The target is the ribonuclease P protein component from Candidatus Woesebacteria, possibly a single domain of it.

Target sequence: MFARKFSIPRKEFTPIKKEGKLVQNNSFGALIRKREMLGNPRFSVVISNKVMKLSTHRNRIRRSFRDTLRRNWKKVDDGLDMIFLVKPGIEKLPVSEIMKEIEVFIDEKAYQKTSTKS

Starting nanobody, numbered sequentially along the chain: QVQLVETGGGSVQAGDSLTLSCAASERIDFVYSMGWYRQVPGKEREPVAALEIYGGDTNYADSVEGRFTISRDNAKNTMYLRMSSLKPEDTAVYYCAADLFDRNLRDPAYWGQGTQVTVSS

Backbone model:
Amino acid sequence: MFARKFSIPRKEFTPIKKEGKLVQNNSFGALIRKREMLGNPRFSVVISNKVMKLSTHRNRIRRSFRDTLRRNWKKVDDGLDMIFLVKPGIEKLPVSEIMKEIEVFIDEKAYQKTSTKS
Amino acid sequence: QVQLVETGGGSVQAGDSLTLSCAASERIDFVYSMGWYRQVPGKEREPVAALEIYGGDTNYADSVEGRFTISRDNAKNTMYLRMSSLKPEDTAVYYCAADLFDRNLRDPAYWGQGTQVTVSS
Repeated sequence: MFARKFSIPRKEFTPIKKEGKLVQNNSFGALIRKREMLGNPRFSVVISNKVMKLSTHRNRIRRSFRDTLRRNWKKVDDGLDMIFLVKPGIEKLPVSEIMKEIEVFIDEKAYQKTSTKS
Repeated sequence: QVQLVETGGGSVQAGDSLTLSCAASERIDFVYSMGWYRQVPGKEREPVAALEIYGGDTNYADSVEGRFTISRDNAKNTMYLRMSSLKPEDTAVYYCAADLFDRNLRDPAYWGQGTQVTVSS
């Protein structure tokens, strides 16, 4: 779980689903929406227990996202909301590979259309 | 962006069968549900059939249960609706739909363009 100021409120999930742009790699997808009001980027990770039945696996994946995003959030543009959608199979990767994929995704913001207007 | 494209619609007689197909433009292995809605002019879209992607569970509207079967082919990124024993009341535009978070397809994120099915008496 992310700290409250970096967490997306549940009521925002529907607007993000409608307005956001989807980008993906082999392990996960992300819905990305730029808010009108700037502020810290916000994150959420969605893992269904149908996608990943063992809670220990789900918790390990959530911690991998949380730890990587905590270390890298300053690279993410102000006002972005990112909902990560975890795919089956990610649990087969070592944590170091999962974290590297998240870092690469953050560094390669070319997948999103919410870059600065200027 | 994911685009859904329906095919297989057409005009048939009561009692006939049709199979609708829905192809996705990208891999959709992160969606939780897919399925079909239909719309008669002047009415709201109504759910017809839904498939939970990872659990395989299916759900059907009462009016079509026993006559329609939803399935998918993961290798071809395609979902199907096999419609048997068609009735004039099944005449509608059929929409393919998919959702990212809801296993029951109650608020779909993605919609196809629709395909017309017409069943004559």

All structures and outcomes here are computed rather than measured, and real binding may differ.

## Step 1: D99S and D107Y

Mutating the binder's CDR3 with D99S and D107Y gives a much poorer predicted binder than the starting design, which remains the reference. Both aspartates form salt bridges with target K17, and D107 also has a backbone hydrogen bond with it. The variant cannot be placed on the target with confidence. Removing the negative charge around this lysine is a likely cause, though neither mutation is tested alone.

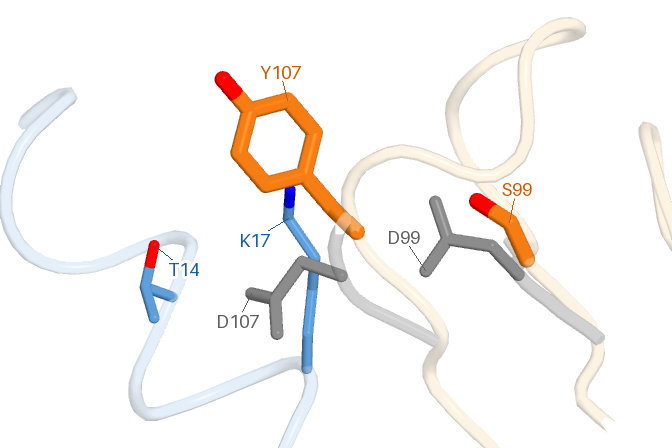
D107Y and D99S are shown near target T14 and K17, with old side chains gray, new ones orange and target residues blue. Each close-up shows one of several predicted models, with close polar atoms joined by dashes; some don't hold up in repeat predictions, and the text doesn't count them.

## Step 2: E26P and Y54F

With E26P in CDR1 and Y54F in CDR2, computed binding is essentially unchanged, and the reference stays. Proline gives up the glutamate's hydrogen bond to target Q24 and only grazes that residue. F54 still rests against target V51 and P88 but no longer against K50. Neither that hydrogen bond nor the tyrosine hydroxyl appears essential here.

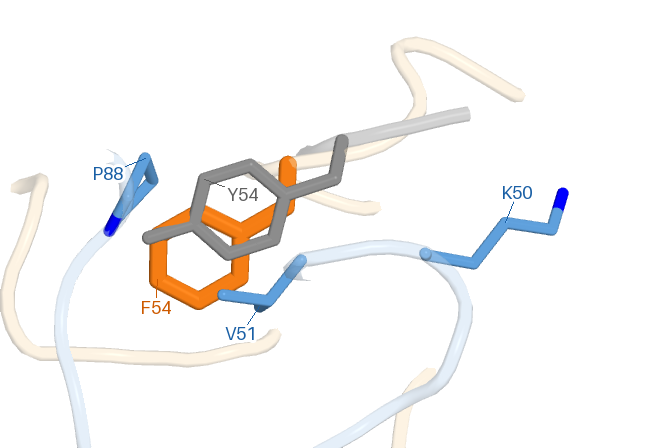
Y54F is shown with target K50, V51 and P88.

## Step 3: Y110V

Y110V, in CDR3, is predicted to be very harmful and is dropped. The tyrosine makes only glancing contact with target L22 and L31, yet with valine the model finds no reliable binding arrangement. So little contact does not explain the loss; the ring may instead help hold CDR3 in shape.

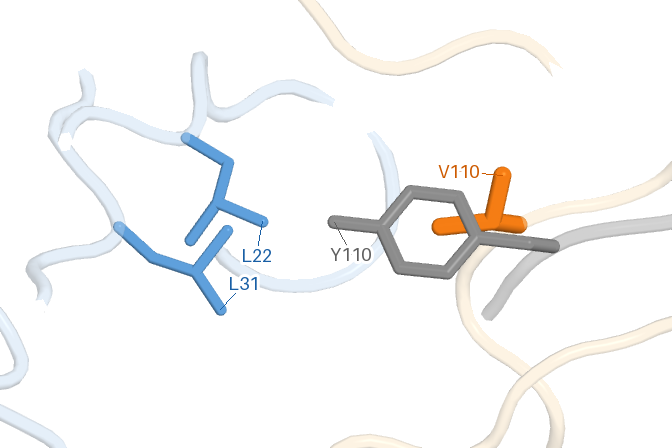
Y110V is shown beside target L22 and L31.

## Step 4: F30V and L100F

Computed binding goes up sharply with F30V in CDR1 and L100F in CDR3, and this variant becomes the reference. V30 keeps the phenylalanine's contacts with target L22, L85 and K87 while losing Q24. F100 retains the leucine's contacts with target L31 and L85 and also reaches L22. Elsewhere, binder E52 stops lying against target K50.

Both positions now meet L22 and L85, on the target's hydrophobic strand surface. Moving the aromatic bulk from CDR1 to CDR3 may cover that surface more snugly, but the gain belongs to the pair.

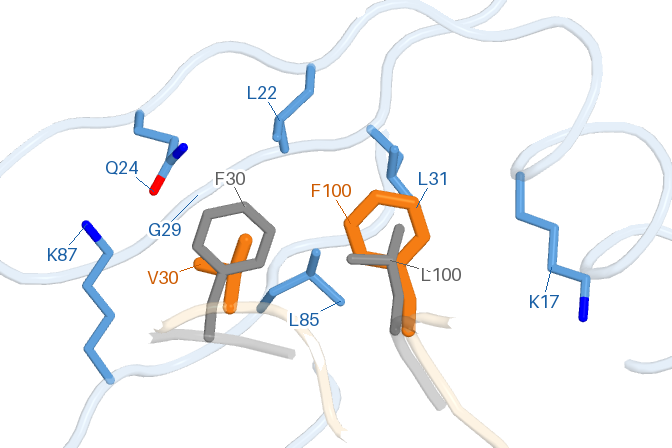
F30V and L100F are shown among target K17, L22, Q24, G29, L31, L85 and K87.

## Step 5: F101G and P108D

The CDR3 pair F101G and P108D makes a far poorer predicted binder and is not kept. F101 sits against target F13, K17, V46 and I83, where helix meets sheet, while P108 only brushes K18. The variant's placement is uncertain. Glycine would leave a largely hydrophobic site empty, and losing the proline could also loosen the loop.

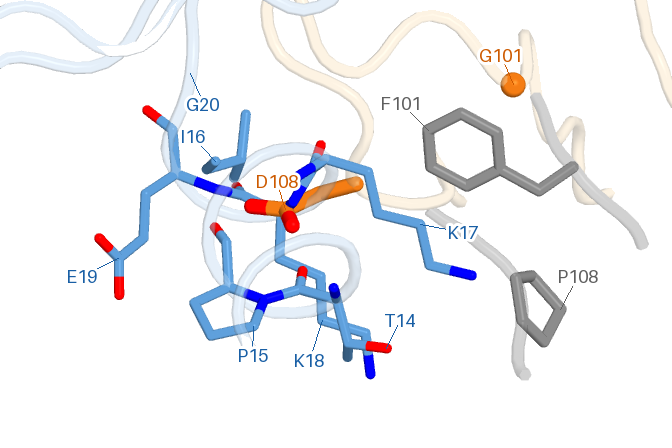
F101G and P108D are shown near target residues T14 through G20, with the variant laid onto the earlier design's pose.

## Step 6: D29Y and D107W

Combining D29Y in CDR1 with D107W in CDR3 lowers computed binding greatly, so the reference stands. Y29 still touches target K87 but cannot form the aspartate's salt bridge. W107 preserves the backbone hydrogen bond with target K17 and loses the salt bridge that D107 makes, in this reference, with K18. Binder F100 gains contact with K17. The result suggests that aromatic bulk is a poor substitute for charge pairing with these lysines.

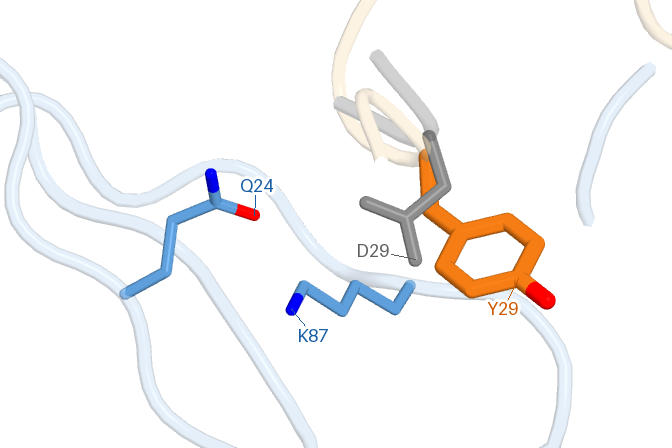
D29Y is shown with target Q24 and K87.

## Step 7: V30R and Y32F

V30R and Y32F, both in CDR1, are predicted to do substantial harm and are discarded. In the reference, V30 lies against target L22, L85 and K87, while Y32 contacts V46 and S48 and hydrogen-bonds to the S48 backbone. No dependable complex emerges for the variant. Arginine would put a positive charge beside leucines and a lysine, a plausible mismatch, but its effect cannot be separated from that of Y32F.

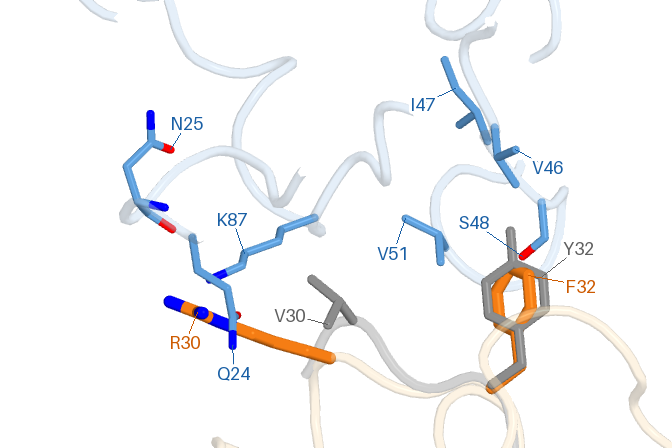
V30R and Y32F, laid onto the earlier design's pose, are shown with target residues including Q24, V46, S48 and K87.

## Step 8: Y54V and F100P

A much poorer predicted binder results from Y54V in CDR2 and F100P in CDR3, and neither is carried forward. V54 keeps target V51 and P88 but loses K50. P100 touches target K17, L31 and L85 but loses L22. Since position 54 gives up K50 without evident cost in step 2, suspicion falls more on the proline, which covers less surface and constrains the backbone. That remains an inference.

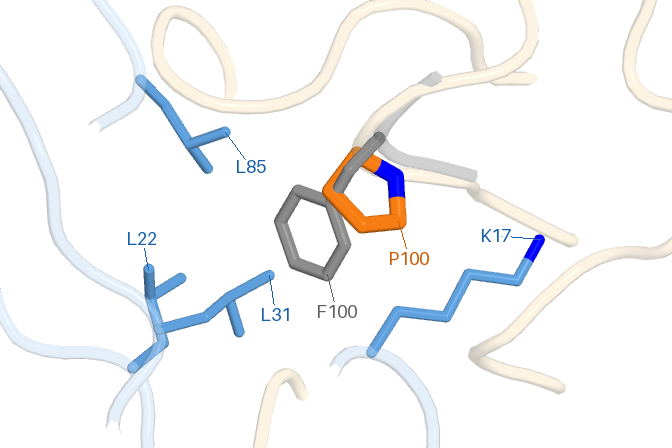
F100P is shown with target K17, L22, L31 and L85.

## Step 9: D107S and A109N

With D107S and A109N in CDR3, computed binding falls steeply, leaving the reference in place. D107 normally has its backbone hydrogen bond with target K17 and its salt bridge with K18, and A109 sits against K17. The model cannot settle on a position for the variant. Serine removes the charge and asparagine may crowd the lysine; either could disturb the fit to this helix.

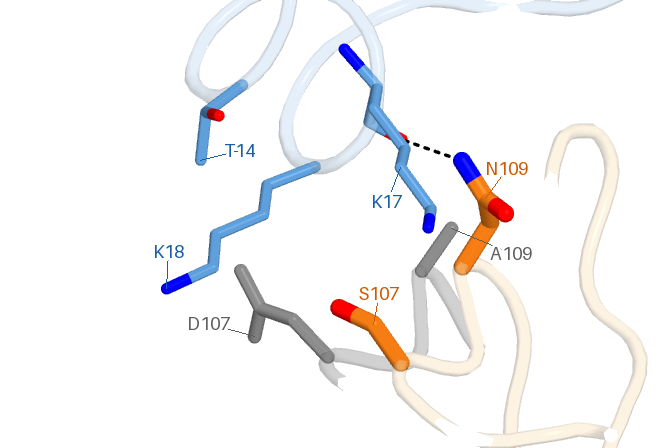
A109N and D107S are shown near target T14, K17 and K18.

## Step 10: Y54Q and A109Q

Placing glutamine in both CDR2 and CDR3, through Y54Q and A109Q, is predicted to be very harmful, and the variant is set aside. Its binding geometry is unresolved. The mutations remove a ring lying against target K50, V51 and P88 and lengthen the small side chain next to K17. A flexible polar group may suit either site poorly.

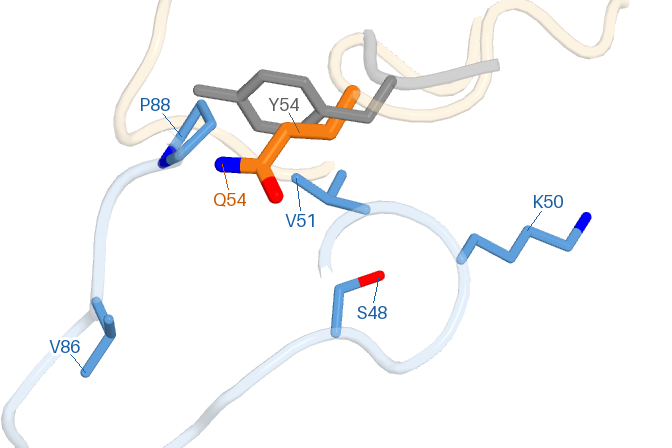
Y54Q is shown with target S48, K50, V51, V86 and P88.

## Step 11: D29Q and Y32A

The CDR1 mutations D29Q and Y32A send computed binding far down and are not retained. Glutamine lacks the charge for the salt bridge with target K87, and alanine lacks the ring that reaches V46 and S48. With no trustworthy model of the complex, the loss cannot be assigned to either.

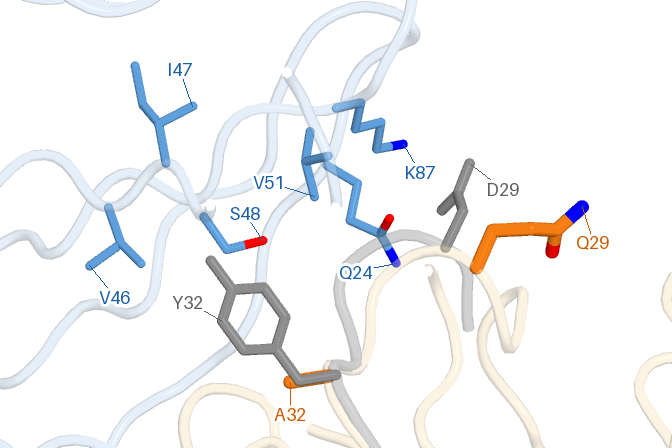
Y32A and D29Q are laid onto the earlier design's pose, near target residues including V46, S48 and K87.

## Step 12: F100N

F100N alone, in CDR3, yields a far poorer predicted binder, and phenylalanine stays. The ring covers target L22, L31 and L85, whereas the asparagine variant has no convincing placement. A small polar amide would cover these leucines badly and find no hydrogen-bond partner in their side chains. Position 100 appears to need hydrophobic bulk.

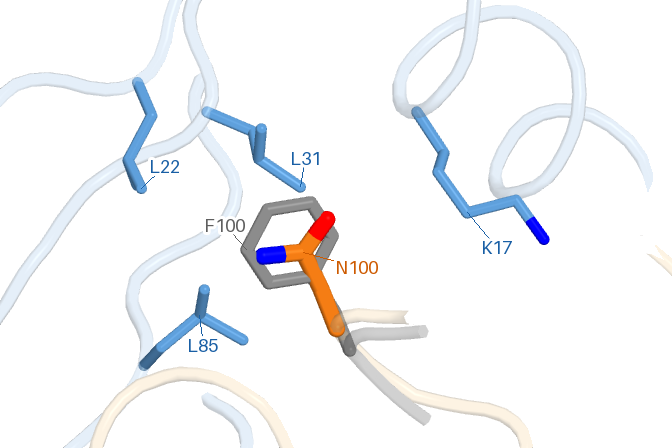
F100N is shown among target K17, L22, L31 and L85.

## Step 13: Y54H

Y54H in CDR2 is predicted to be helpful and joins the reference. Histidine meets the same target residues as tyrosine: K50, V51 and P88. The contacts therefore do not explain the gain, though a smaller, more polar ring may sit more comfortably between these loops.

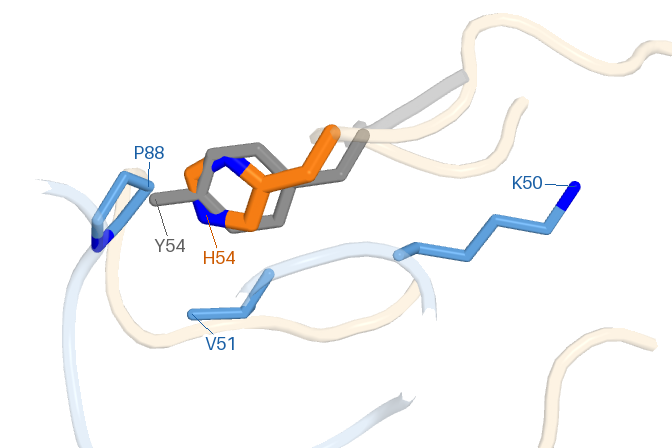
Y54H is shown with target K50, V51 and P88.

## Step 14: D29N and R103P

Computed binding goes down with D29N in CDR1 and R103P in CDR3, so the reference is unchanged. N29 stays against target K87 without the salt bridge. Neither arginine nor proline at 103 has a consistent target contact. Binder Q1, in the framework, gains contact with target K21 and moves its hydrogen bond from the backbone of G20 to that of L22. The lost charge pair is the most direct explanation.

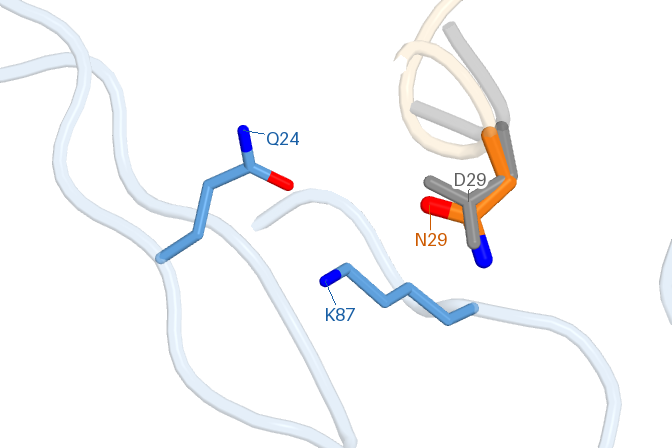
D29N is shown beside target Q24 and K87.

## Step 15: F101L and Y110H

F101L with Y110H, both in CDR3, is a much poorer predicted binder and is dropped. L101 keeps target F13 and K17 but trades I83 for V46. H110 still grazes target K17 and loses the tyrosine's faint contacts with L22 and L31. Elsewhere, binder Y32 gains contact with V46 and a hydrogen bond to the S48 backbone, A109 reaches K18, and Q1 loses its bond to G20. The added contacts do not compensate, perhaps because both large rings matter to how CDR3 fits.

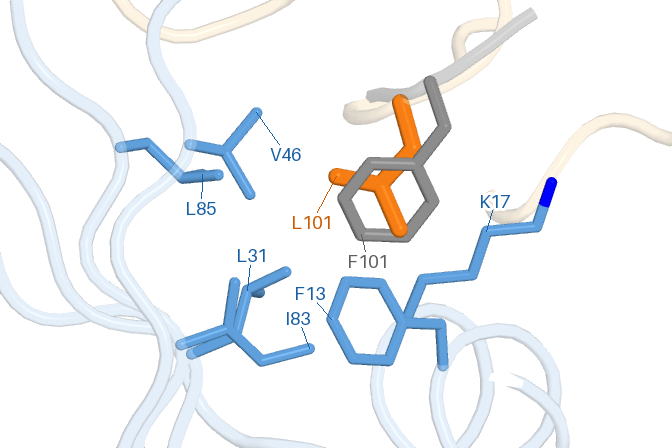
F101L is shown with target F13, K17, L31, V46, I83 and L85.

## Step 16: D29N

On its own, D29N in CDR1 is predicted to be harmful, and aspartate is kept. Asparagine again touches target K87 without a salt bridge, while binder Y32 gains contact with V46. The two side chains are nearly the same shape, so this points to the negative charge itself. It also means R103P is not needed to explain the decline in step 14.

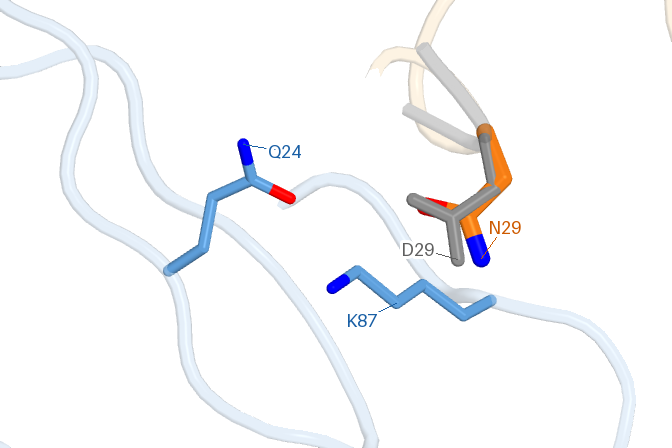
D29N is shown with target Q24 and K87.

## Step 17: Y32K and S33T

Y32K and S33T in CDR1 give a better predicted binder, which becomes the reference. Y32 lies against target S48 and K50 beforehand, whereas K32 only skims S48. Position 33 has no consistent target contact with either residue. Binder Q1 shifts its hydrogen bond from the backbone of target G20 to that of L22, as it also does in the unfavorable step 14.

These contacts do not account for the gain, and neither mutation is isolated. The tyrosine is evidently replaceable, which makes its removal a less certain cause of the losses in steps 7 and 11.

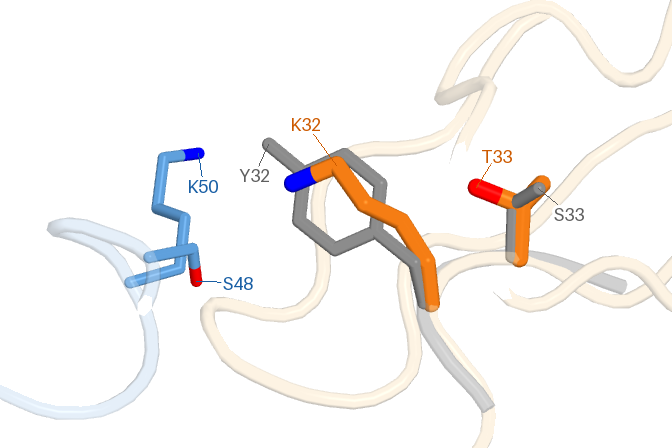
Y32K and S33T are shown near target S48 and K50.

## Step 18: V30F and H54F

Introducing V30F in CDR1 and H54F in CDR2 reduces computed binding greatly, and the reference holds. F30 keeps the valine's current contacts with target L22, Q24, L85 and K87 and adds G29. F54 meets K50, V51 and P88, as histidine does. However, binder D29 loses both its contact and its salt bridge with target K87, and binder R27 loses its hydrogen bond to N26. The larger residue at 30 may displace its CDR1 neighbors now that F100 shares the same surface, though H54F could contribute too.

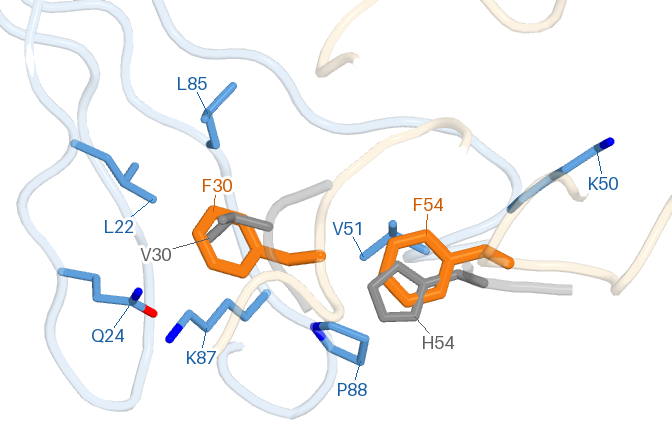
V30F and H54F are shown with target L22, Q24, K50, V51, L85, K87 and P88.

## Step 19: D57P and F101S

D57P in CDR2 and F101S in CDR3 are predicted to be strongly harmful and are not adopted. D57 forms a salt bridge with target K50, and F101 nestles against F13, K17, L31 and I83. The variant cannot be positioned reliably. It gives up both a charge pair and a hydrophobic anchor, and either loss could be responsible.

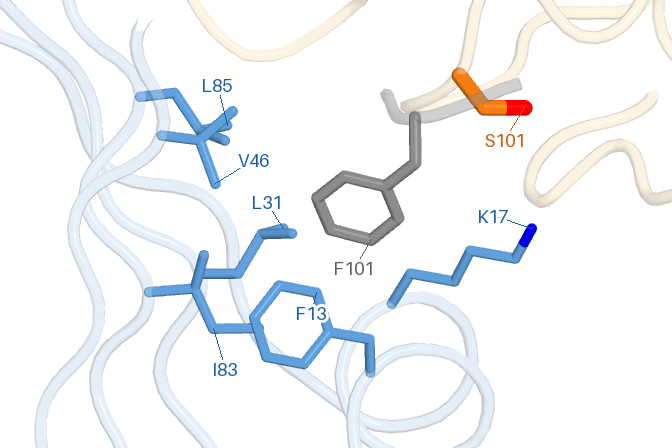
F101S is shown among target F13, K17, L31, V46, I83 and L85, with the variant laid onto the earlier design's pose.

## What the predictions favor

The best design is the reference from step 17, carrying F30V, Y32K, S33T, Y54H and L100F. It is a far better predicted binder than the start, and its interface is modelled with confidence.

Final sequence: QVQLVETGGGSVQAGDSLTLSCAASERIDVVKTMGWYRQVPGKEREPVAALEIHGGDTNYADSVEGRFTISRDNAKNTMYLRMSSLKPEDTAVYYCAADFFDRNLRDPAYWGQGTQVTVSS

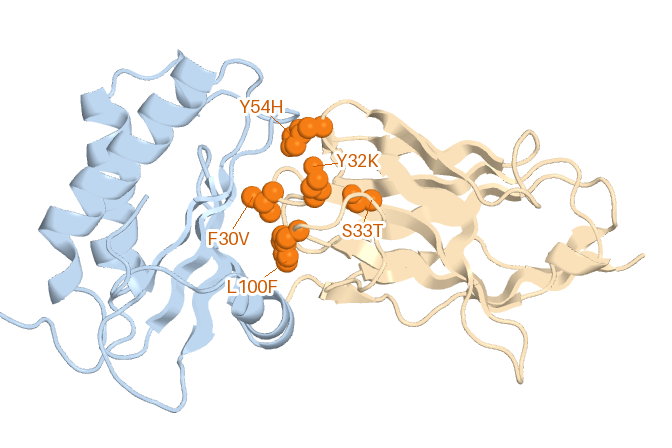
The whole final complex is shown with the target pale blue, the binder pale orange and side chains that differ from the start as orange spheres.

The predictions favor hydrophobic cover for the target's strand surface. Binder F100 lies over L22, L31 and L85, with a compact V30 beside it, and F101 fills the site around F13, K17, L31 and I83. The evidence is most direct at 100, because 101 is only ever mutated alongside another position.

Around this core, the target's lysines favor acidic partners: binder D29 for K87, D99 for K17, D107 for K18, and E52 and D57 for K50. Only the D29 charge is tested alone, but every variant replacing D107 is a much poorer predicted binder. Histidine is preferred to tyrosine at binder position 54, against target K50, V51 and P88, and K32 and T33 are favored as a pair for unclear reasons.

The predictions argue against neutralizing the aspartates, putting small or polar residues at 100 or 101, and enlarging position 30 alongside F100. They also suggest keeping A109 small and retaining Y110, whose replacement is costly in the model despite its faint contact with the target.